User: The target is a phosphoesterase with this sequence: MKKIAVMSDTHWSSWDPQRESTAQLISALEAGYDEIWHGGDVVCAEVLEQLEAFCPVVVVKGNCDGGVSRSLPHAVVETIEEVRVAMIHGWDVPLGHTPALVDRFPSDVDIIIHGHTHLRRREEFQGQRDRPVTILNPGSVSSPRGGETAGMAELVVNGREWDYRIIPF

The starting design is an 82-residue minibinder: QEAEIRRRTIEWMRRYWRRRIARVFEDEPELREAFRAAFEALVELGRRLELYDEFRERYREFARAFREARREVLRRRARRAQ

Co-folded model of the target and the binder:
């Protein structure tokens, strides 16, 4: 069983434990996770270093990631136990056209995580696929939109089975 | 497509860890060299796409060892400052 902290769009210029959203994230991460998956717009390299102190970080480049973060990978595809998980920030893909988004990844991907919109998303898509793919966005840790709360998400993978839930701050 | 994504992930990891190891172990040349060499061996493993899952498992072990060594370096610095 693997327990994944899923987050995105932190947009912090520094790691400041006195900032409310940072303190809330630290508190949530004390539950213990095997990995952190960050959907981009980390902005500050210090944030990556502080997150890595909790557990290994998988991260992609967002549209606001410059400086030393400019070299972040555009996308990732990994296998967690028996579940294939992809992640991309989403600033340069057709987030509003689900078939085109899905076509950007191998056909055996089960989950696509993205950020960018600062809005939570959970959408299942099948099209011509034998198995559905699920598109997820955890929203923003610090600057949610659409009247949502700040937060992160938890992805638990156990073999082929997985569960995903929002952890609001 | 997947091969290209994996290659770019490894490229980023190489840049990140080279800088991170140098900074964290700037006063610890033996640890700096040990972690640098261990990470370069991981890069060689990860370049073999058929070995990517093994690379990821060994990367997790490397990252855990790095975190433990960093904590020890910070404790040594705190003791010297007393």

How does it sit on the target?

Reply: All structures and binding effects here are computed predictions, not laboratory measurements. The binder uses its first and third helices. On the first, I5 lies against target A75, V76 and V77, W12 covers target V59, S71, L72 and P73, and R20 and R23 form salt bridges with target E49. On the third, Y52 and R56 meet target E78, while R60 pairs with target E35.

User: What does W12Y do to the binder?

Reply: W12 rests on that largely nonpolar target patch around V59 and P73. The variant scores far below the starting design, and its placement on the target becomes uncertain. Tyrosine's smaller, more polar ring probably cannot cover the patch as tryptophan does.

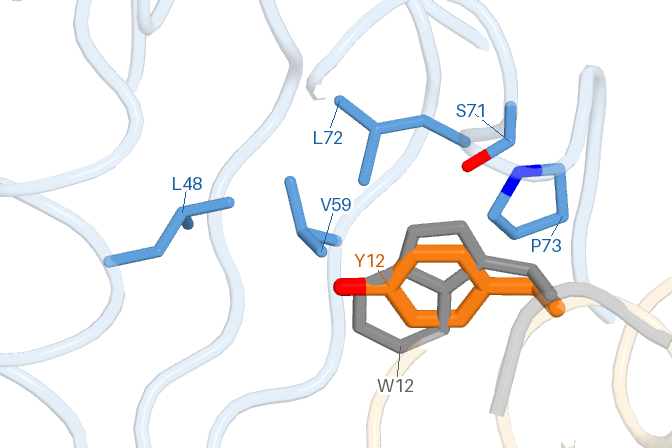
W12Y beside target L48, V59, S71, L72 and P73, with the old side chain gray, the new one orange and target residues blue. These views use one predicted model apiece and draw its polar contacts as dashes; only those that persist from model to model count as bonds in the text.

User: And R8S?

Reply: R8 only grazes target P73. The modelled interface improves, making this variant the current lead. Serine lightly touches target P73 and H74, which explains little, though a small side chain may fit more easily here.

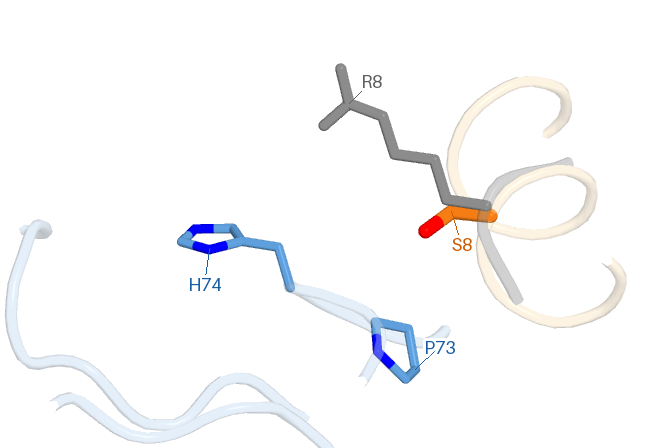
R8S with target P73 and H74.

User: What about R19L?

Reply: R19 brushes target V68. The change is expected to hurt, so it is dropped. Leucine makes no lasting contact with the target, perhaps because it lacks arginine's reach.

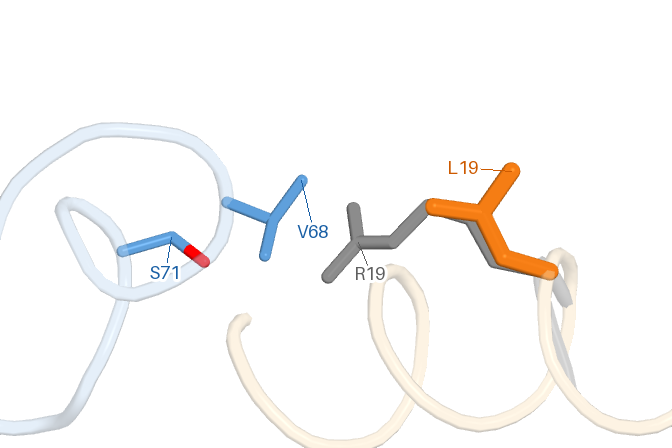
R19L near target V68 and S71.

User: How does R56Y fare?

Reply: R56, on the third helix, lies against target E78 and forms a salt bridge with it. Tyrosine is predicted to diminish binding sharply, and no reliable binding arrangement emerges. Losing the positive charge beside that glutamate is a likely cause.

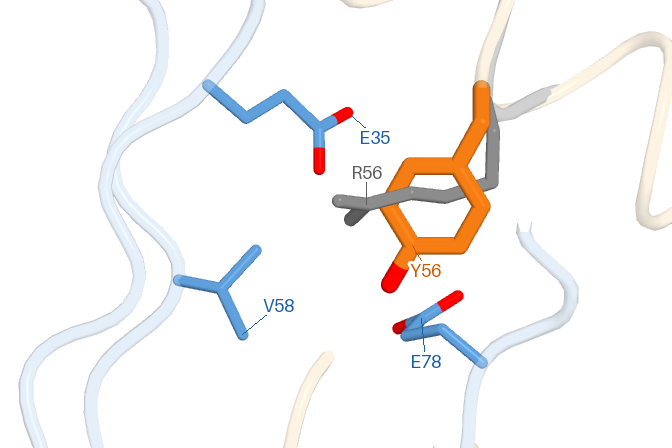
R56Y overlaid on the current lead's pose, with target E35, V58 and E78.

User: What happens with T9L?

Reply: T9 skims target P73, A75, V76 and E78. The modelled interface deteriorates badly. Leucine still brushes all of these but A75, so the contacts hardly account for the drop. It may be too bulky this close to the target.

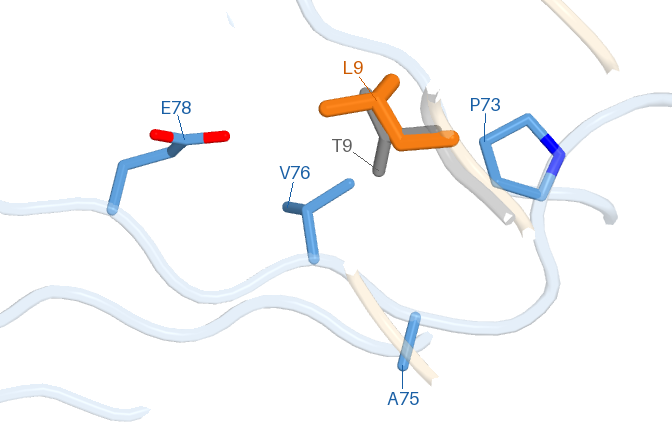
T9L among target P73, A75, V76 and E78.

User: And Q1Y, at the binder's N-terminus?

Reply: Q1 hydrogen-bonds to the backbone of target R104 and leans on F105 and P106. This variant scores below the current lead. Tyrosine only glances off target A75, R104 and F105, apparently too little to replace the hydrogen bond.

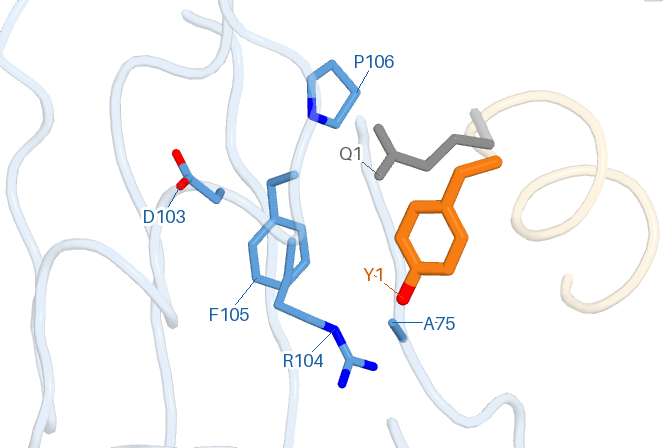
Q1Y with target A75, D103, R104, F105 and P106.

User: What does S8V do?

Reply: The current lead's S8 is in light contact with target P73 and H74. Valine is expected to hurt a great deal, leaving the binder's position unresolved, so serine stays. Since even the larger arginine is accommodated, size alone is an unlikely explanation. Valine's branching next to the backbone may crowd the site or strain the helix.

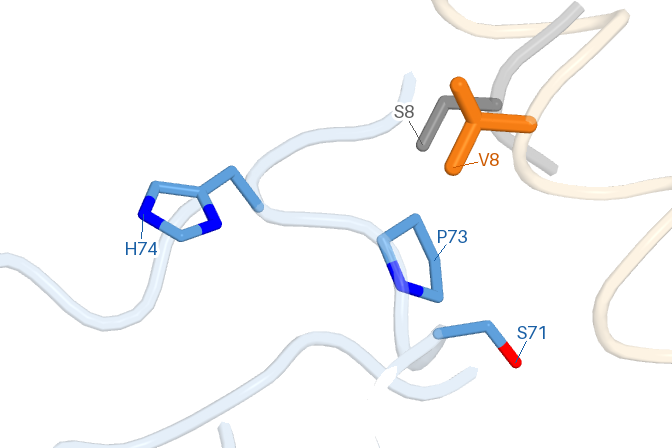
S8V beside target S71, P73 and H74.

User: How about R19V?

Reply: R19 has just its faint contact with target V68. The change is predicted to diminish binding. Valine has no consistent target partner, and the binder also loses Q1's hydrogen bond to target R104 and R15's contact with target S71. Together with leucine, this suggests that the position prefers a long, charged side chain to a shorter nonpolar one.

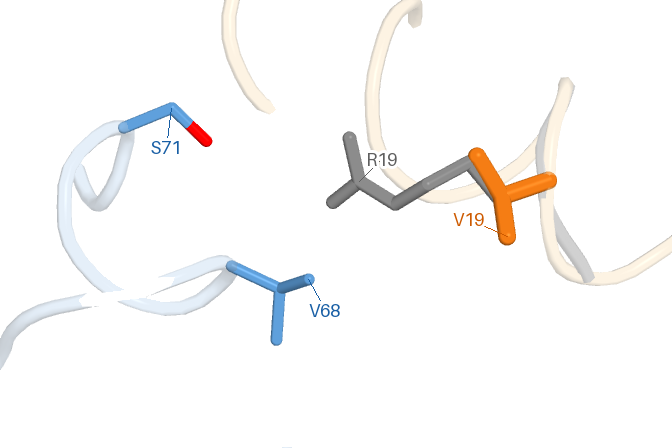
R19V near target V68 and S71.

User: What about R60L?

Reply: R60 forms a salt bridge with target E35 but also sits near the positive target K2. The variant scores above the current lead and takes its place, carrying R8S along. Leucine settles against target P56. Nonpolar contact and relief from charge repulsion seem to outweigh the lost bridge.

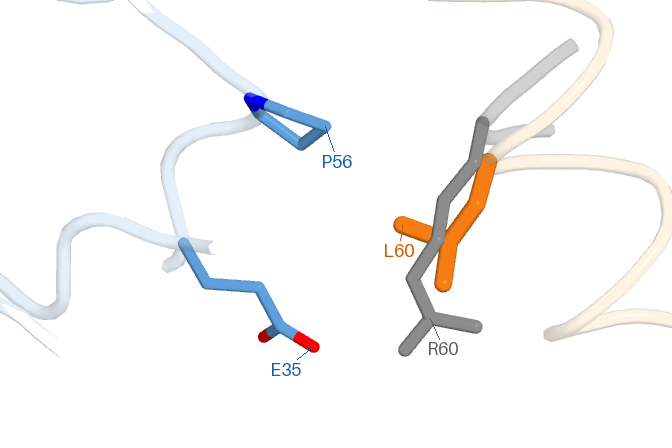
R60L with target E35 and P56.

User: And Y16F?

Reply: Y16, on the first helix, makes marginal contact with target L48, E49 and E52. The change is predicted to boost binding, and it joins R8S+R60L in the current lead. Phenylalanine sits firmly against the same residues, while binder R20 shifts its salt bridge from target E49 to E52. Without the hydroxyl, the ring can probably nestle closer to L48 and the carbon portions of the glutamates.

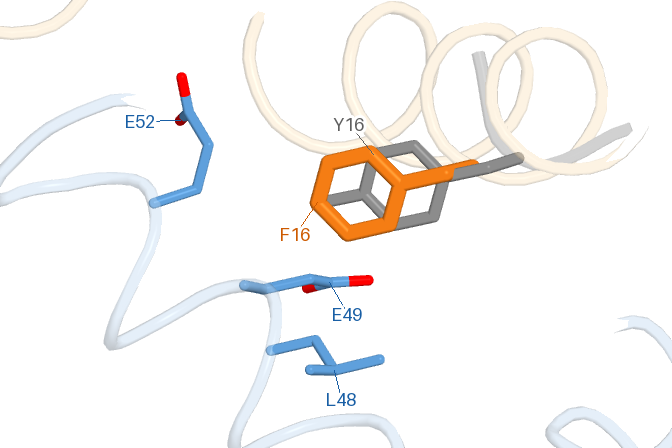
Y16F with target L48, E49 and E52.

User: What does R15E do?

Reply: R15 rests against target S71. The variant scores about level with the current lead, which stands. Glutamate hydrogen-bonds to target S69 and S71, and binder S8 and W12 gain contact with target P73 and S71, respectively. Extra contacts evidently need not bring a net gain.

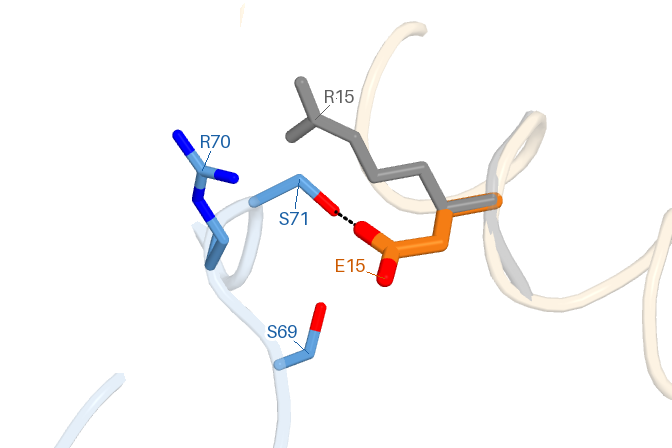
R15E beside target S69, R70 and S71.

User: How does I10V fare?

Reply: I10 does not regularly touch the target. The modelled interface is essentially unchanged, and isoleucine is kept. Valine makes no lasting contact either, so the missing methyl group probably matters little.

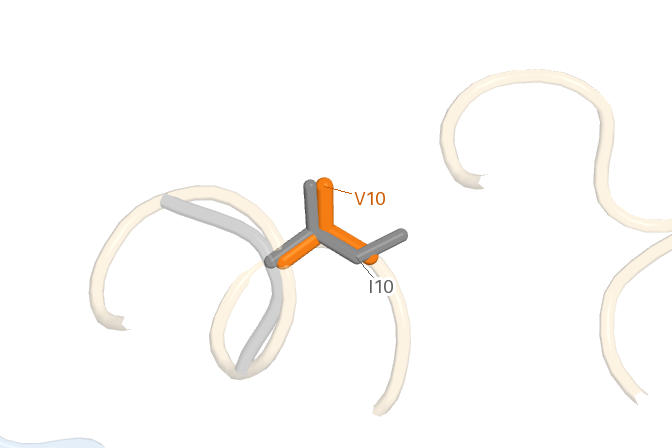
I10V, with no target residue close enough to draw.

User: What about Y52F?

Reply: Binder Y52 lies against target E78 and hydrogen-bonds to it. The modelled interface deteriorates. Phenylalanine merely brushes E78, and although binder W12 gains target S71, R20 loses contact with target E52 and R67 with target P56. Unlike the hydroxyl at position 16, this one has a hydrogen-bond partner, which probably makes it worth keeping.

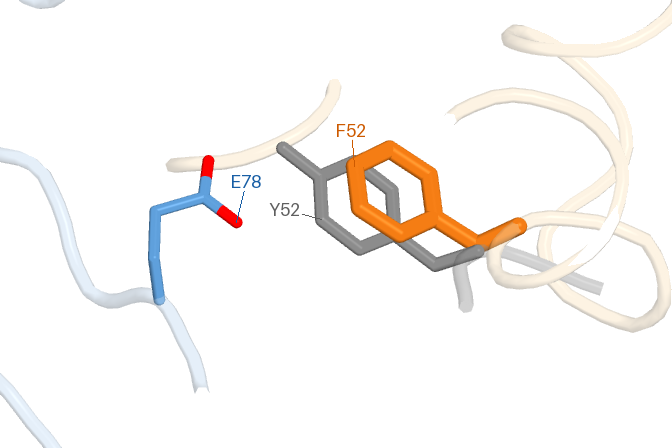
Y52F with target E78.

User: And R15N?

Reply: The current lead still has R15 against target S71. Asparagine is expected neither to help nor to hurt, and is not adopted. It hydrogen-bonds to S71, while binder W12 adds contacts with target L48, S69 and S71. These may simply offset what arginine provided.

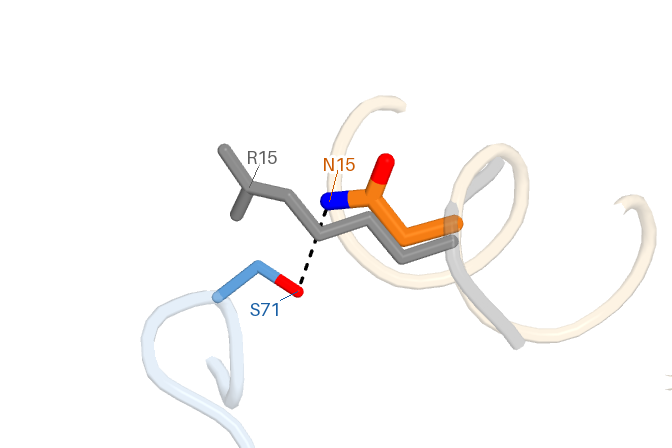
R15N beside target S71.

User: What happens with R15M?

Reply: This again replaces the arginine touching target S71. Predicted binding stays about the same, so R15 remains. Methionine only grazes S71, while binder W12 gains contact with it. With positive, negative, neutral polar and nonpolar side chains performing alike, the position appears tolerant.

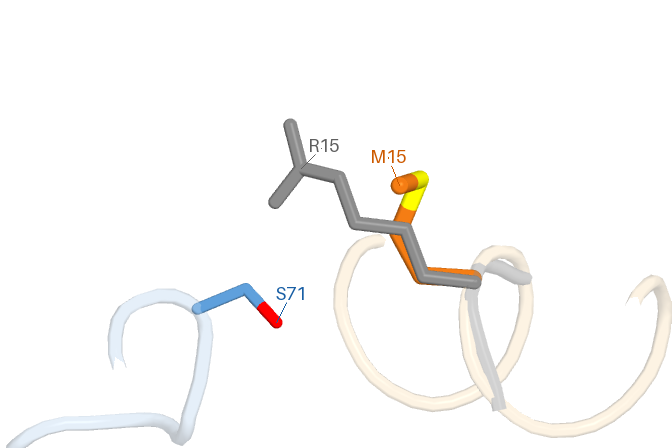
R15M beside target S71.

User: How about L60E?

Reply: L60 sits against target P56. The variant scores below the current lead, so leucine stays. Glutamate forms a salt bridge with target K2 but lies near the negative E35. Binder I5 also loses target A75 and V77, and R56 loses its close fit against target E78. Either charge at position 60 meets both a partner and a like charge, which may be why neutral leucine suits it.

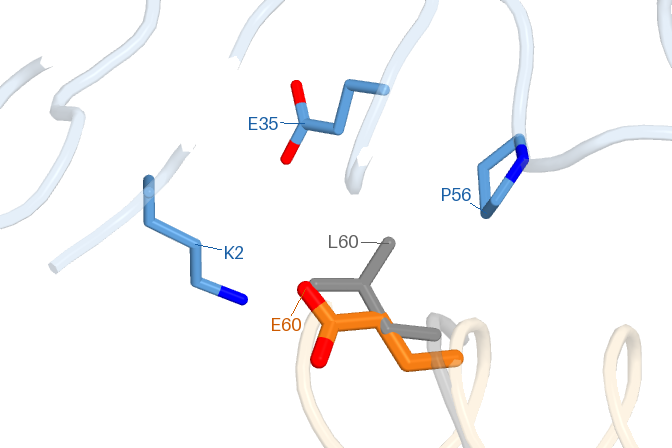
L60E with target K2, E35 and P56.

User: Which design comes out best, and what does this target want from a binder?

Reply: The best carries R8S+Y16F+R60L. It scores far above the start, and its interface is predicted with confidence.

Its sequence is: QEAEIRRSTIEWMRRFWRRRIARVFEDEPELREAFRAAFEALVELGRRLELYDEFRERYLEFARAFREARREVLRRRARRAQ

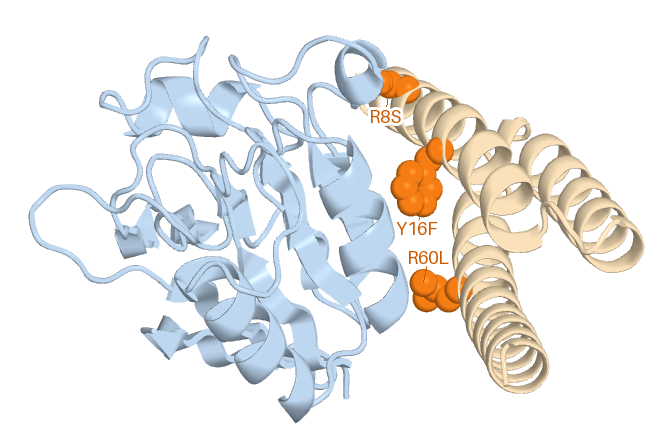
The final complex, with the target pale blue, the binder pale orange and side chains that differ from the start as orange spheres.

The predictions favor a nonpolar footing: tryptophan at binder position 12 over target V59, L72 and P73, phenylalanine at 16 against target L48, E49 and E52, and leucine at 60 on target P56. Binder I5 also covers target A75 through V77, though no variant changes it.

Around these, they favor polar partners for the target's glutamates. Binder Y52 offers its hydroxyl to E78, R56 bridges to E78 and E35, and R19 reaches E49 in the final model. Binder R20, R23 and R67 add salt bridges to E49 or E52, but their individual worth is untested. Glutamine at position 1 supplies a hydrogen bond to the target's R104 backbone.

Serine at 8 and threonine at 9 are the preferred choices near target P73, whereas position 15 accepts varied chemistry and position 10 tolerates valine. The predictions argue against valine at 8, leucine at 9, tyrosine at 1, 12 or 56, leucine or valine at 19, removing the hydroxyl at 52, and placing either charge at 60, between target K2 and E35.